# A minibinder against RuvA, side chain by side chain

A tyrosine sits in a loop near the C-terminal end of RuvA, a Holliday junction branch migration subunit from *Halothermothrix orenii*. In the starting design, a 92-residue minibinder, three side chains from helix 1 formed hydrogen bonds to it, while helices 2 and 3 covered a mixed acidic and hydrophobic surface nearby. Every structure and binding outcome here was computed rather than measured.

Target: MIGYLKGNVIWKAENKVILETGGVGYRVLVPSTVRLKPVGEKLELFVYTYVREDSLDLYGFKTMEERELFETLLSVSGIGPRAAINILSSLSYKKFIEAILTEKVSILKQVSGIGPKTAKRLILELKGKLKDMSGDFEEPLPDNRNTELSDALASLGYSELEIEEALSNADIKNNGSLEENIKKALGYLGSKGS

Starting binder: SAELREARRQRRILKEKFAELRPTISGGFRLSELEDFRRERKRLIESRDATPEELANVKRRYRRDKKRILMLLFRLGIKWATERIAELEAQQ

Predicted complex (target, then binder):
Amino acid sequence: MIGYLKGNVIWKAENKVILETGGVGYRVLVPSTVRLKPVGEKLELFVYTYVREDSLDLYGFKTMEERELFETLLSVSGIGPRAAINILSSLSYKKFIEAILTEKVSILKQVSGIGPKTAKRLILELKGKLKDMSGDFEEPLPDNRNTELSDALASLGYSELEIEEALSNADIKNNGSLEENIKKALGYLGSKGS
Amino acid sequence: SAELREARRQRRILKEKFAELRPTISGGFRLSELEDFRRERKRLIESRDATPEELANVKRRYRRDKKRILMLLFRLGIKWATERIAELEAQQ
Repeated sequence: MIGYLKGNVIWKAENKVILETGGVGYRVLVPSTVRLKPVGEKLELFVYTYVREDSLDLYGFKTMEERELFETLLSVSGIGPRAAINILSSLSYKKFIEAILTEKVSILKQVSGIGPKTAKRLILELKGKLKDMSGDFEEPLPDNRNTELSDALASLGYSELEIEEALSNADIKNNGSLEENIKKALGYLGSKGS
Repeated sequence: SAELREARRQRRILKEKFAELRPTISGGFRLSELEDFRRERKRLIESRDATPEELANVKRRYRRDKKRILMLLFRLGIKWATERIAELEAQQ
């Protein structure tokens, strides 16, 4: 029903915003990863209208791809809007897609309210649906500290936690040579990964 | 040793990943080009004047060139792992 809103922020709180447009204030629920603008500024959200017999809620996202993922999550048995918001708040869009496609139950279980059975159901029901989405995700402003290095290490099978530890602990300089930085990261991971 | 075993595993996987990408790619990506791209990206992200379109263009460039960039990094990793294995073998 309502699929998009652009308006002025007139109120905000954790995971909630009221957008005013045309004299109407719309309360929109958002994942924690949506960066809300200050009151008085304009905000644009892709919206999913969630209607039940006794409720109407608007869920807002920065990209259409995120809204589509939210819709897809709701199609999974046992996943309601709260669990879907928790997933999108806890895992980046890219990391969630990768966790499904690589069948990483352990990553999905880390989301509040997601147990092993639900994580396996997510993988089973979503893997085919999400392959079409995996190539062109729109992300928030990138953290450009070592994006290439992180992607290379992830390709080698290191977890996000292992990569973060290497990047934090291996004396890696953001303006340093990539050749030096890959050596330092692989050296650190080799000494710890025994 | 455990460190030697891991260095050998790292090299094996790097070679496998390089070989998986090679037939899907036409042309190479020079290290100097990657470093120039990274400097420009850093400059734009740290700039308060960068437009949303400029930032989106940086993301598209990375996505367009990601496989070539990964192959370059895998090649650098293979070089390092080969040298590291030799070092560790000399210690063992």

Each trial mutated the parent, meaning the best binder so far.

## Helices 2 and 3 around target E148

Trial 1 combined L55M and L70F. Binder L55 touched target L141, and L70 lay against target D151 and A152. Bearing both substitutions, the binder was predicted to bind about as strongly, and the parent stayed. Both positions kept their partners and F70 added target S155, though three polar links disappeared elsewhere.

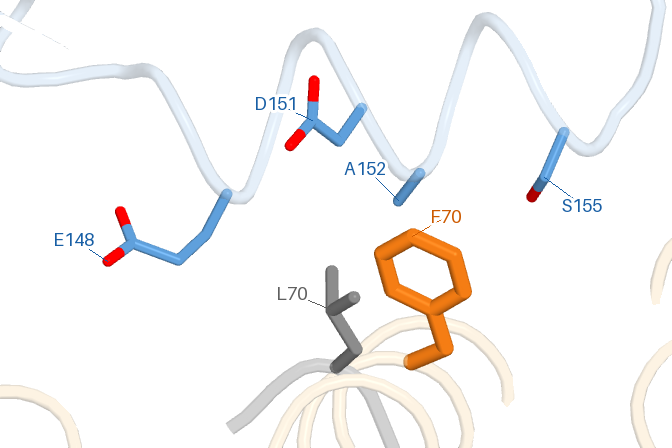
L70F beside target E148, D151, A152 and S155, with the old side chain gray, the new one orange and target residues blue. These views use one predicted model apiece and draw its polar contacts as dashes; the text follows the consensus of the predictions, so the two can differ.

Trial 2 made R38L, replacing an arginine that touched target L178 and formed a salt bridge with target E148. In this variant, the modelled hold was stronger, and it became the parent. L38 kept only the L178 contact, suggesting that hydrophobic packing suited this spot better than the charge pair.

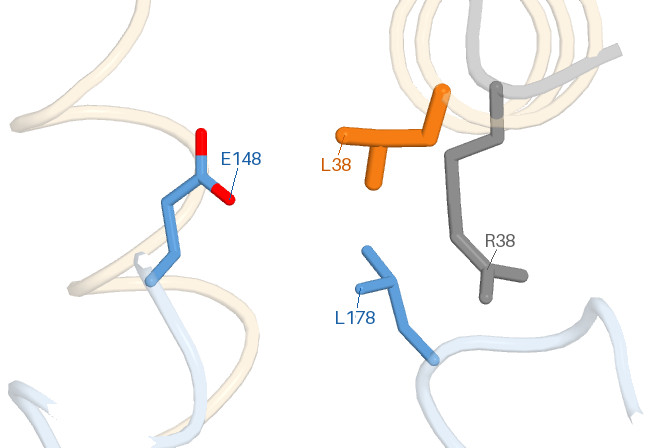
R38L with target E148 and L178, the old binder laid onto the new pose.

Trial 3 introduced L70R at the leucine facing target D151 and A152. Predicted affinity fell sharply, and the mutation was dropped. The binder could not be placed reliably. Since phenylalanine had been tolerated, burying a charge against the alanine was probably the trouble.

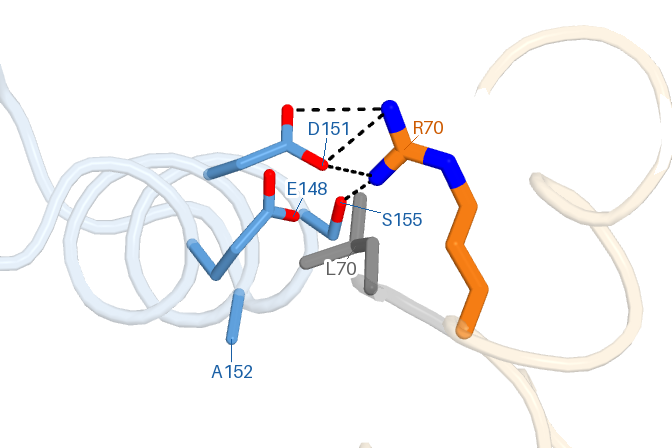
L70R with target E148, D151, A152 and S155.

Trial 4 paired R60A with Y62F. Binder R60 had no consistent partner, while Y62 rested on target P142 and T147. With both in place, the binder underperformed the parent in prediction. A60 stayed unengaged, F62 touched target P142 and E148, and binder E35 lost target S177 and L178. The missing hydroxyl may have mattered, but neither mutation was tested alone.

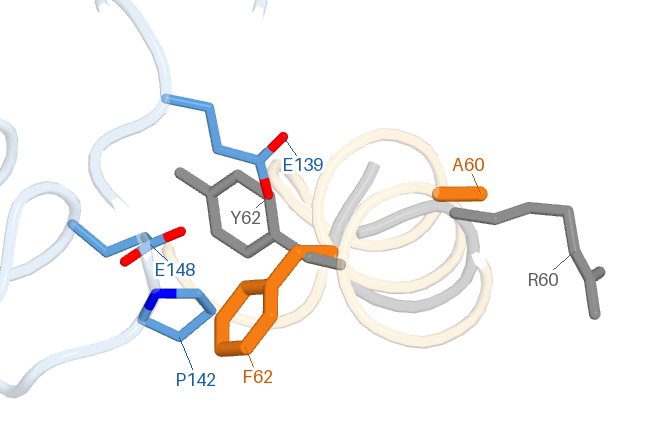
Y62F and R60A with target E139, P142 and E148, the old binder laid onto the new pose.

Trial 5 brought R39D and L76F. Binder R39 lacked a lasting contact, and L76 sat against target L178 and E179. This form was predicted to grip more tightly and became the parent. Binder D39 and E35 both gained salt bridges to target R145, while F76 kept the leucine's partners. The charge reversal, the broader aromatic surface or both could have helped.

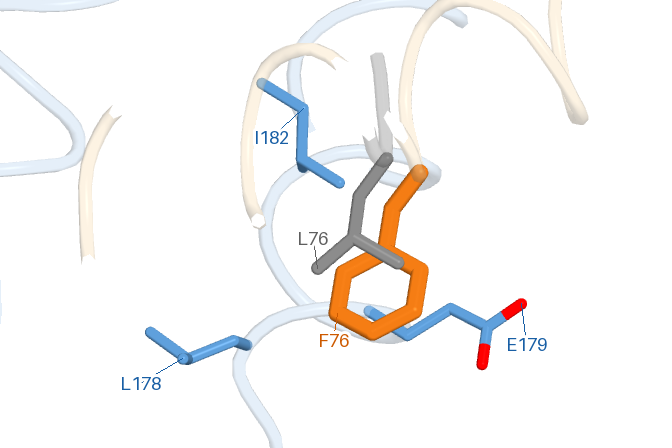
L76F with target L178, E179 and I182.

Trial 6 made D36A, at an aspartate with no regular target partner. Bearing this substitution, the binder had essentially unchanged computed strength, so the parent stood. A36 was equally unengaged, suggesting that this charge was dispensable.

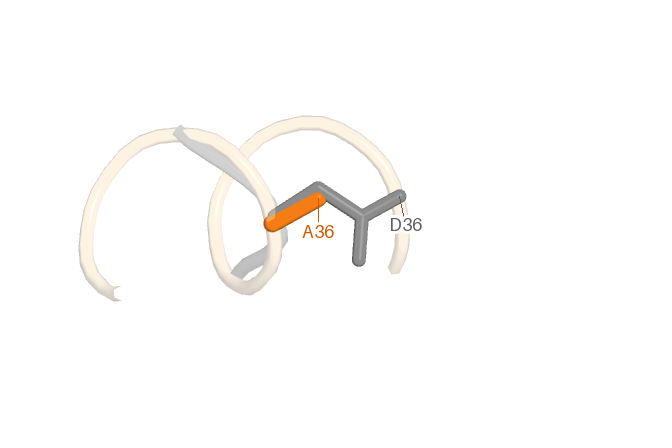
D36A, the old binder laid onto the new pose, with no target residue close enough to draw.

## Helix 1 and the edges of the interface

Trial 7 combined I13F and R60Y. Binder I13 leaned on target L156, and R60 grazed target E68. In this variant, the predicted hold was weaker. F13 still met L156, Y60 found no stable partner, and both salt bridges to target R145 vanished. That loss may explain the decline, though it cannot be assigned to either mutation.

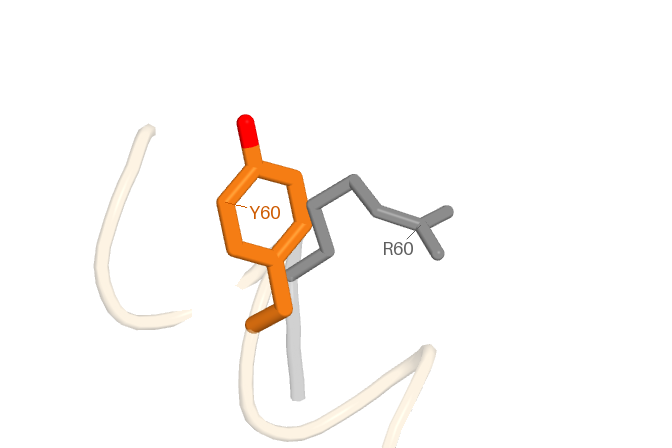
R60Y, the old binder laid onto the new pose, with no target residue close enough to draw.

Trial 8, R9F, replaced an arginine that hydrogen-bonded to target Y158 and the backbone of target L156. Predicted affinity dropped steeply. F9 made no persistent contact and the binder shifted, probably because a phenyl ring cannot supply those hydrogen bonds.

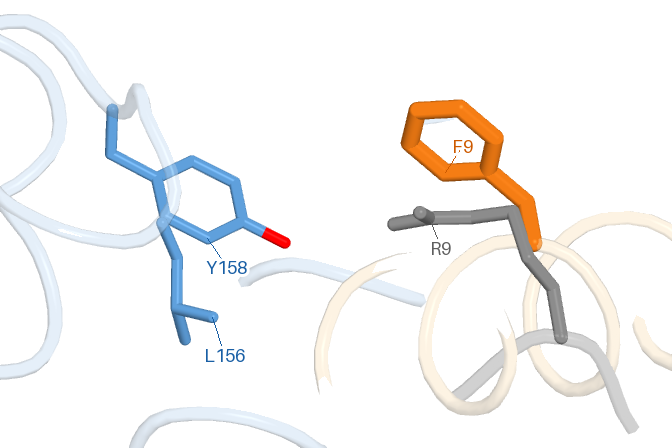
R9F with target L156 and Y158.

Trial 9 made E46Q, where the glutamate only brushed target N174. With it in place, the binder roughly matched the parent in prediction and did not replace it. Q46 had no dependable contact, so the charge apparently contributed little.

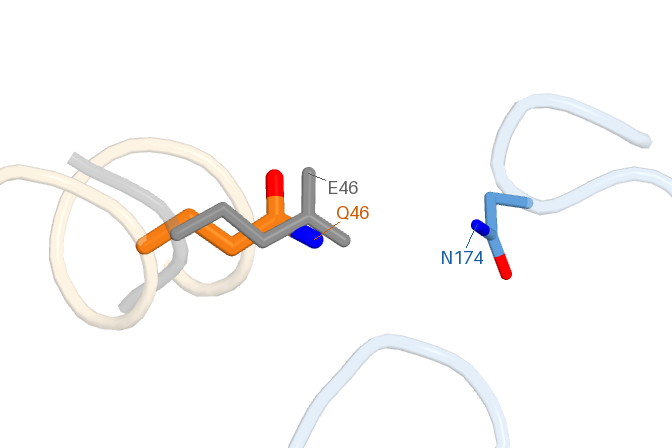
E46Q with target N174.

Trial 10 joined I45A and K59R. Binder I45 touched target P142 and D143, while K59 touched target L141 and formed a salt bridge with target E65. This form was modelled to grip about as tightly, leaving the parent in place. A45 kept D143, and R59 merely skimmed target E138, E139 and L141. A new contact between binder V58 and target L141 may have offset the losses.

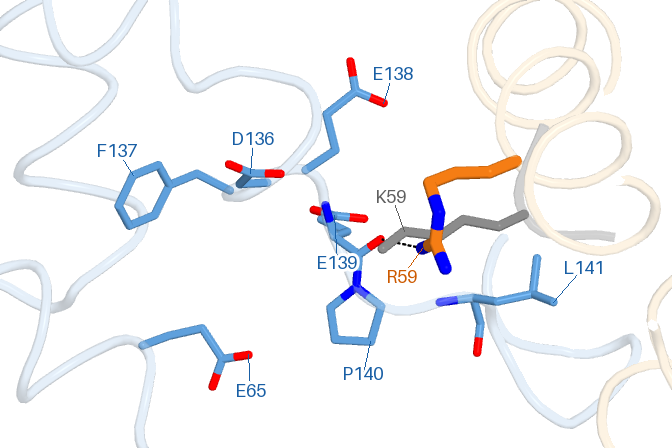
K59R with target E65 and the stretch from D136 to L141.

Trial 11, I13V, shortened the side chain resting on target L156. Bearing valine, the binder was expected to bind with similar strength, and the parent was retained. V13 still reached L156, so the extra carbon seemed unnecessary.

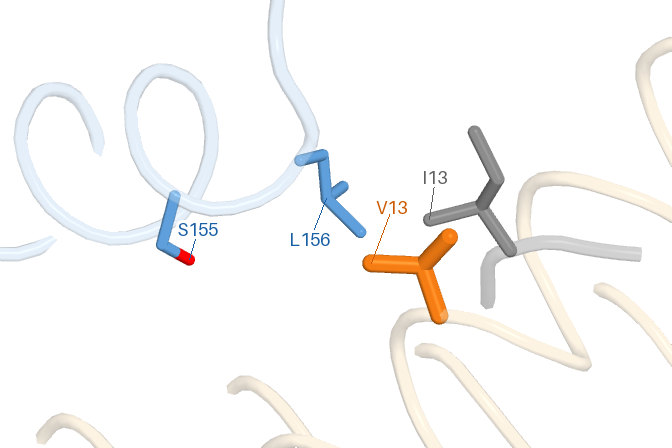
I13V with target S155 and L156.

Trial 12 introduced E6Y at a glutamate that hydrogen-bonded to target Y158 and touched target G190. In this variant, the computed hold was far weaker. Y6 kept both contacts, adding target L189 and a hydrogen bond to the backbone of target L186. However, the binder moved, and its R9 lost both hydrogen bonds. The bulky ring probably gained its contacts at that neighbor's expense.

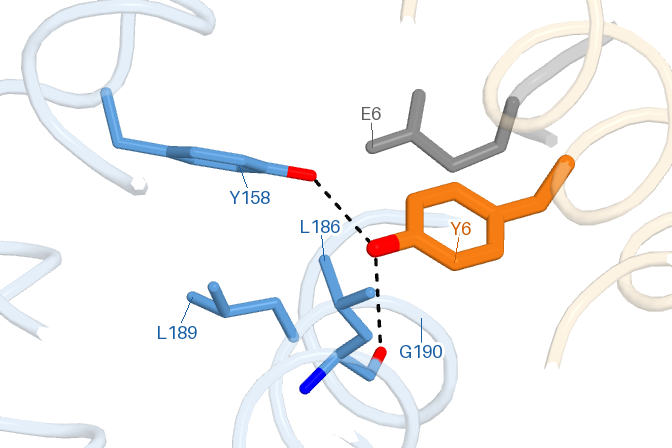
E6Y with target Y158, L186, L189 and G190.

## Along helix 2 and into helix 3

Trial 13 tested I45A alone, trimming the isoleucine on target P142 and D143. Predicted affinity stayed about level, and the parent remained. A45 again kept only D143, while binder R41 and V58 picked up target L141, hinting that this loop could settle in several ways.

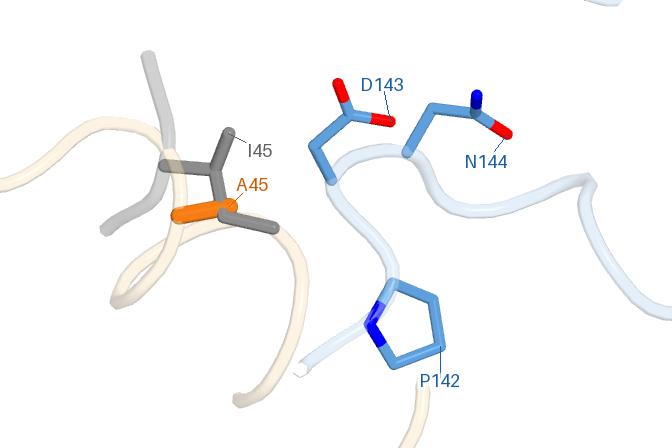
I45A with target P142, D143 and N144.

Trial 14 paired D39E with I69N. Binder D39 formed a salt bridge with target R145, and I69 lay against target E148 and L178. With both in place, the binder was predicted to underperform the parent. The pose changed and E39 lost the bridge, although N69 kept its neighbors. Either the longer acid or a polar amide beside the target leucine could have been responsible.

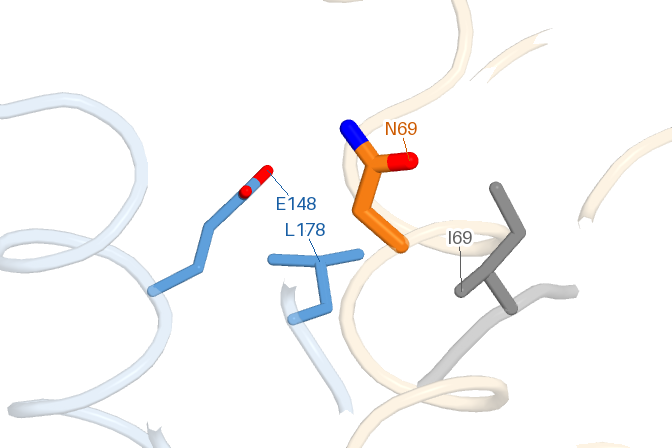
I69N with target E148 and L178, the old binder laid onto the new pose.

Trial 15 made A56M, at an alanine touching target M64. This form was computed to grip about as tightly and was not carried forward. M56 lost that contact while binder L55 regained target L141, possibly an even trade.

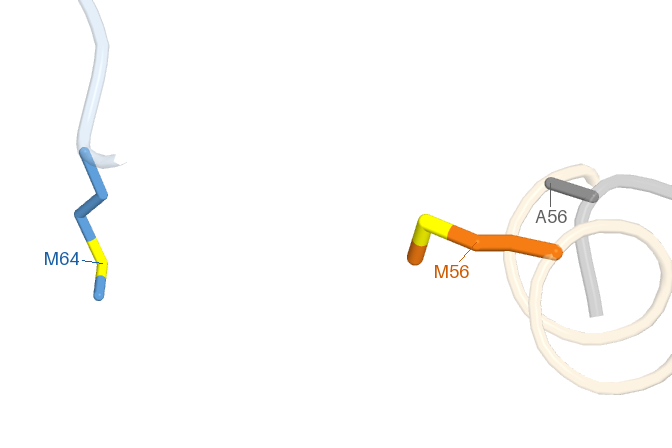
A56M with target M64.

Trial 16 combined E46Q and T51S. Binder E46 scarcely reached target N174, and T51, in a binder loop, had no regular partner. Bearing both substitutions, the binder showed much the same predicted strength, and the parent stayed. Neither new residue engaged the target, which likely explains the indifference.

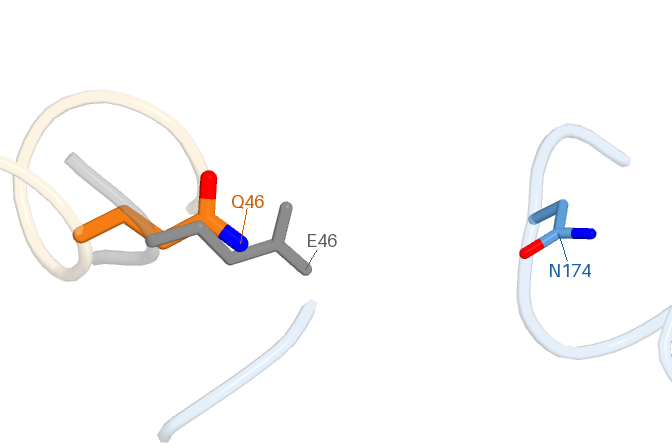
E46Q with target N174.

Trial 17 made E35R. The glutamate formed a salt bridge with target R145, touched target S177 and L178, and hydrogen-bonded to the L178 backbone. In this variant, the modelled hold was much weaker. R35 kept none of these contacts, and binder D39 lost its bridge too. Arginine probably repelled R145, and it could not replace a carboxylate as a hydrogen bond acceptor.

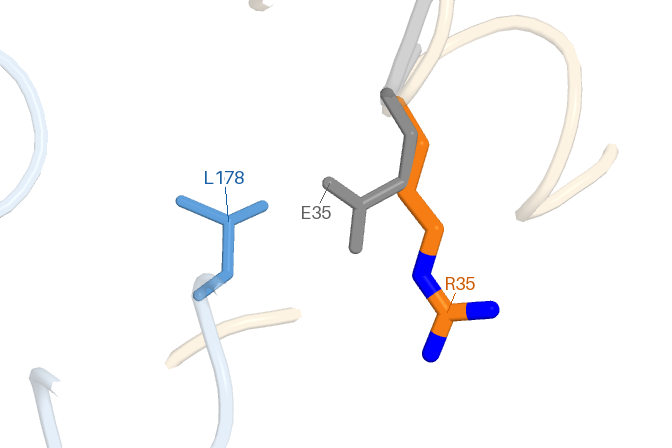
E35R with target L178, the old binder laid onto the new pose.

## The interface as a whole

The best design came from trial 5. It carried R38L, R39D and L76F and was predicted to bind better than the start.

Final binder: SAELREARRQRRILKEKFAELRPTISGGFRLSELEDFLDERKRLIESRDATPEELANVKRRYRRDKKRILMLLFRFGIKWATERIAELEAQQ

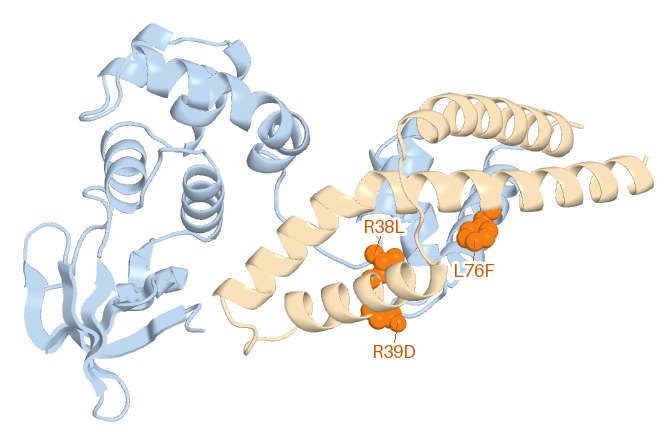
The final complex, with the target pale blue, the binder pale orange and side chains that differ from the start as orange spheres.

The predictions favor two polar anchors. On helix 1, binder E6 and R9, alongside the untested Q10, hydrogen-bond to target Y158. On helix 2, an acid at binder position 35 links target R145 to the L178 backbone, with D39 as a plausible second partner for that arginine.

They also favor hydrophobic side chains around target L178 and A152: leucine at binder position 38, a nonpolar residue at 70 and, less certainly because they changed only in pairs, I69 and F76. Isoleucine or valine suffices at binder position 13, while 36, 45, 46, 51, 55, 56 and 59 tolerated the substitutions tried. The changes to avoid are aromatic rings at binder positions 6 and 9 and positive charges at 35 and 70.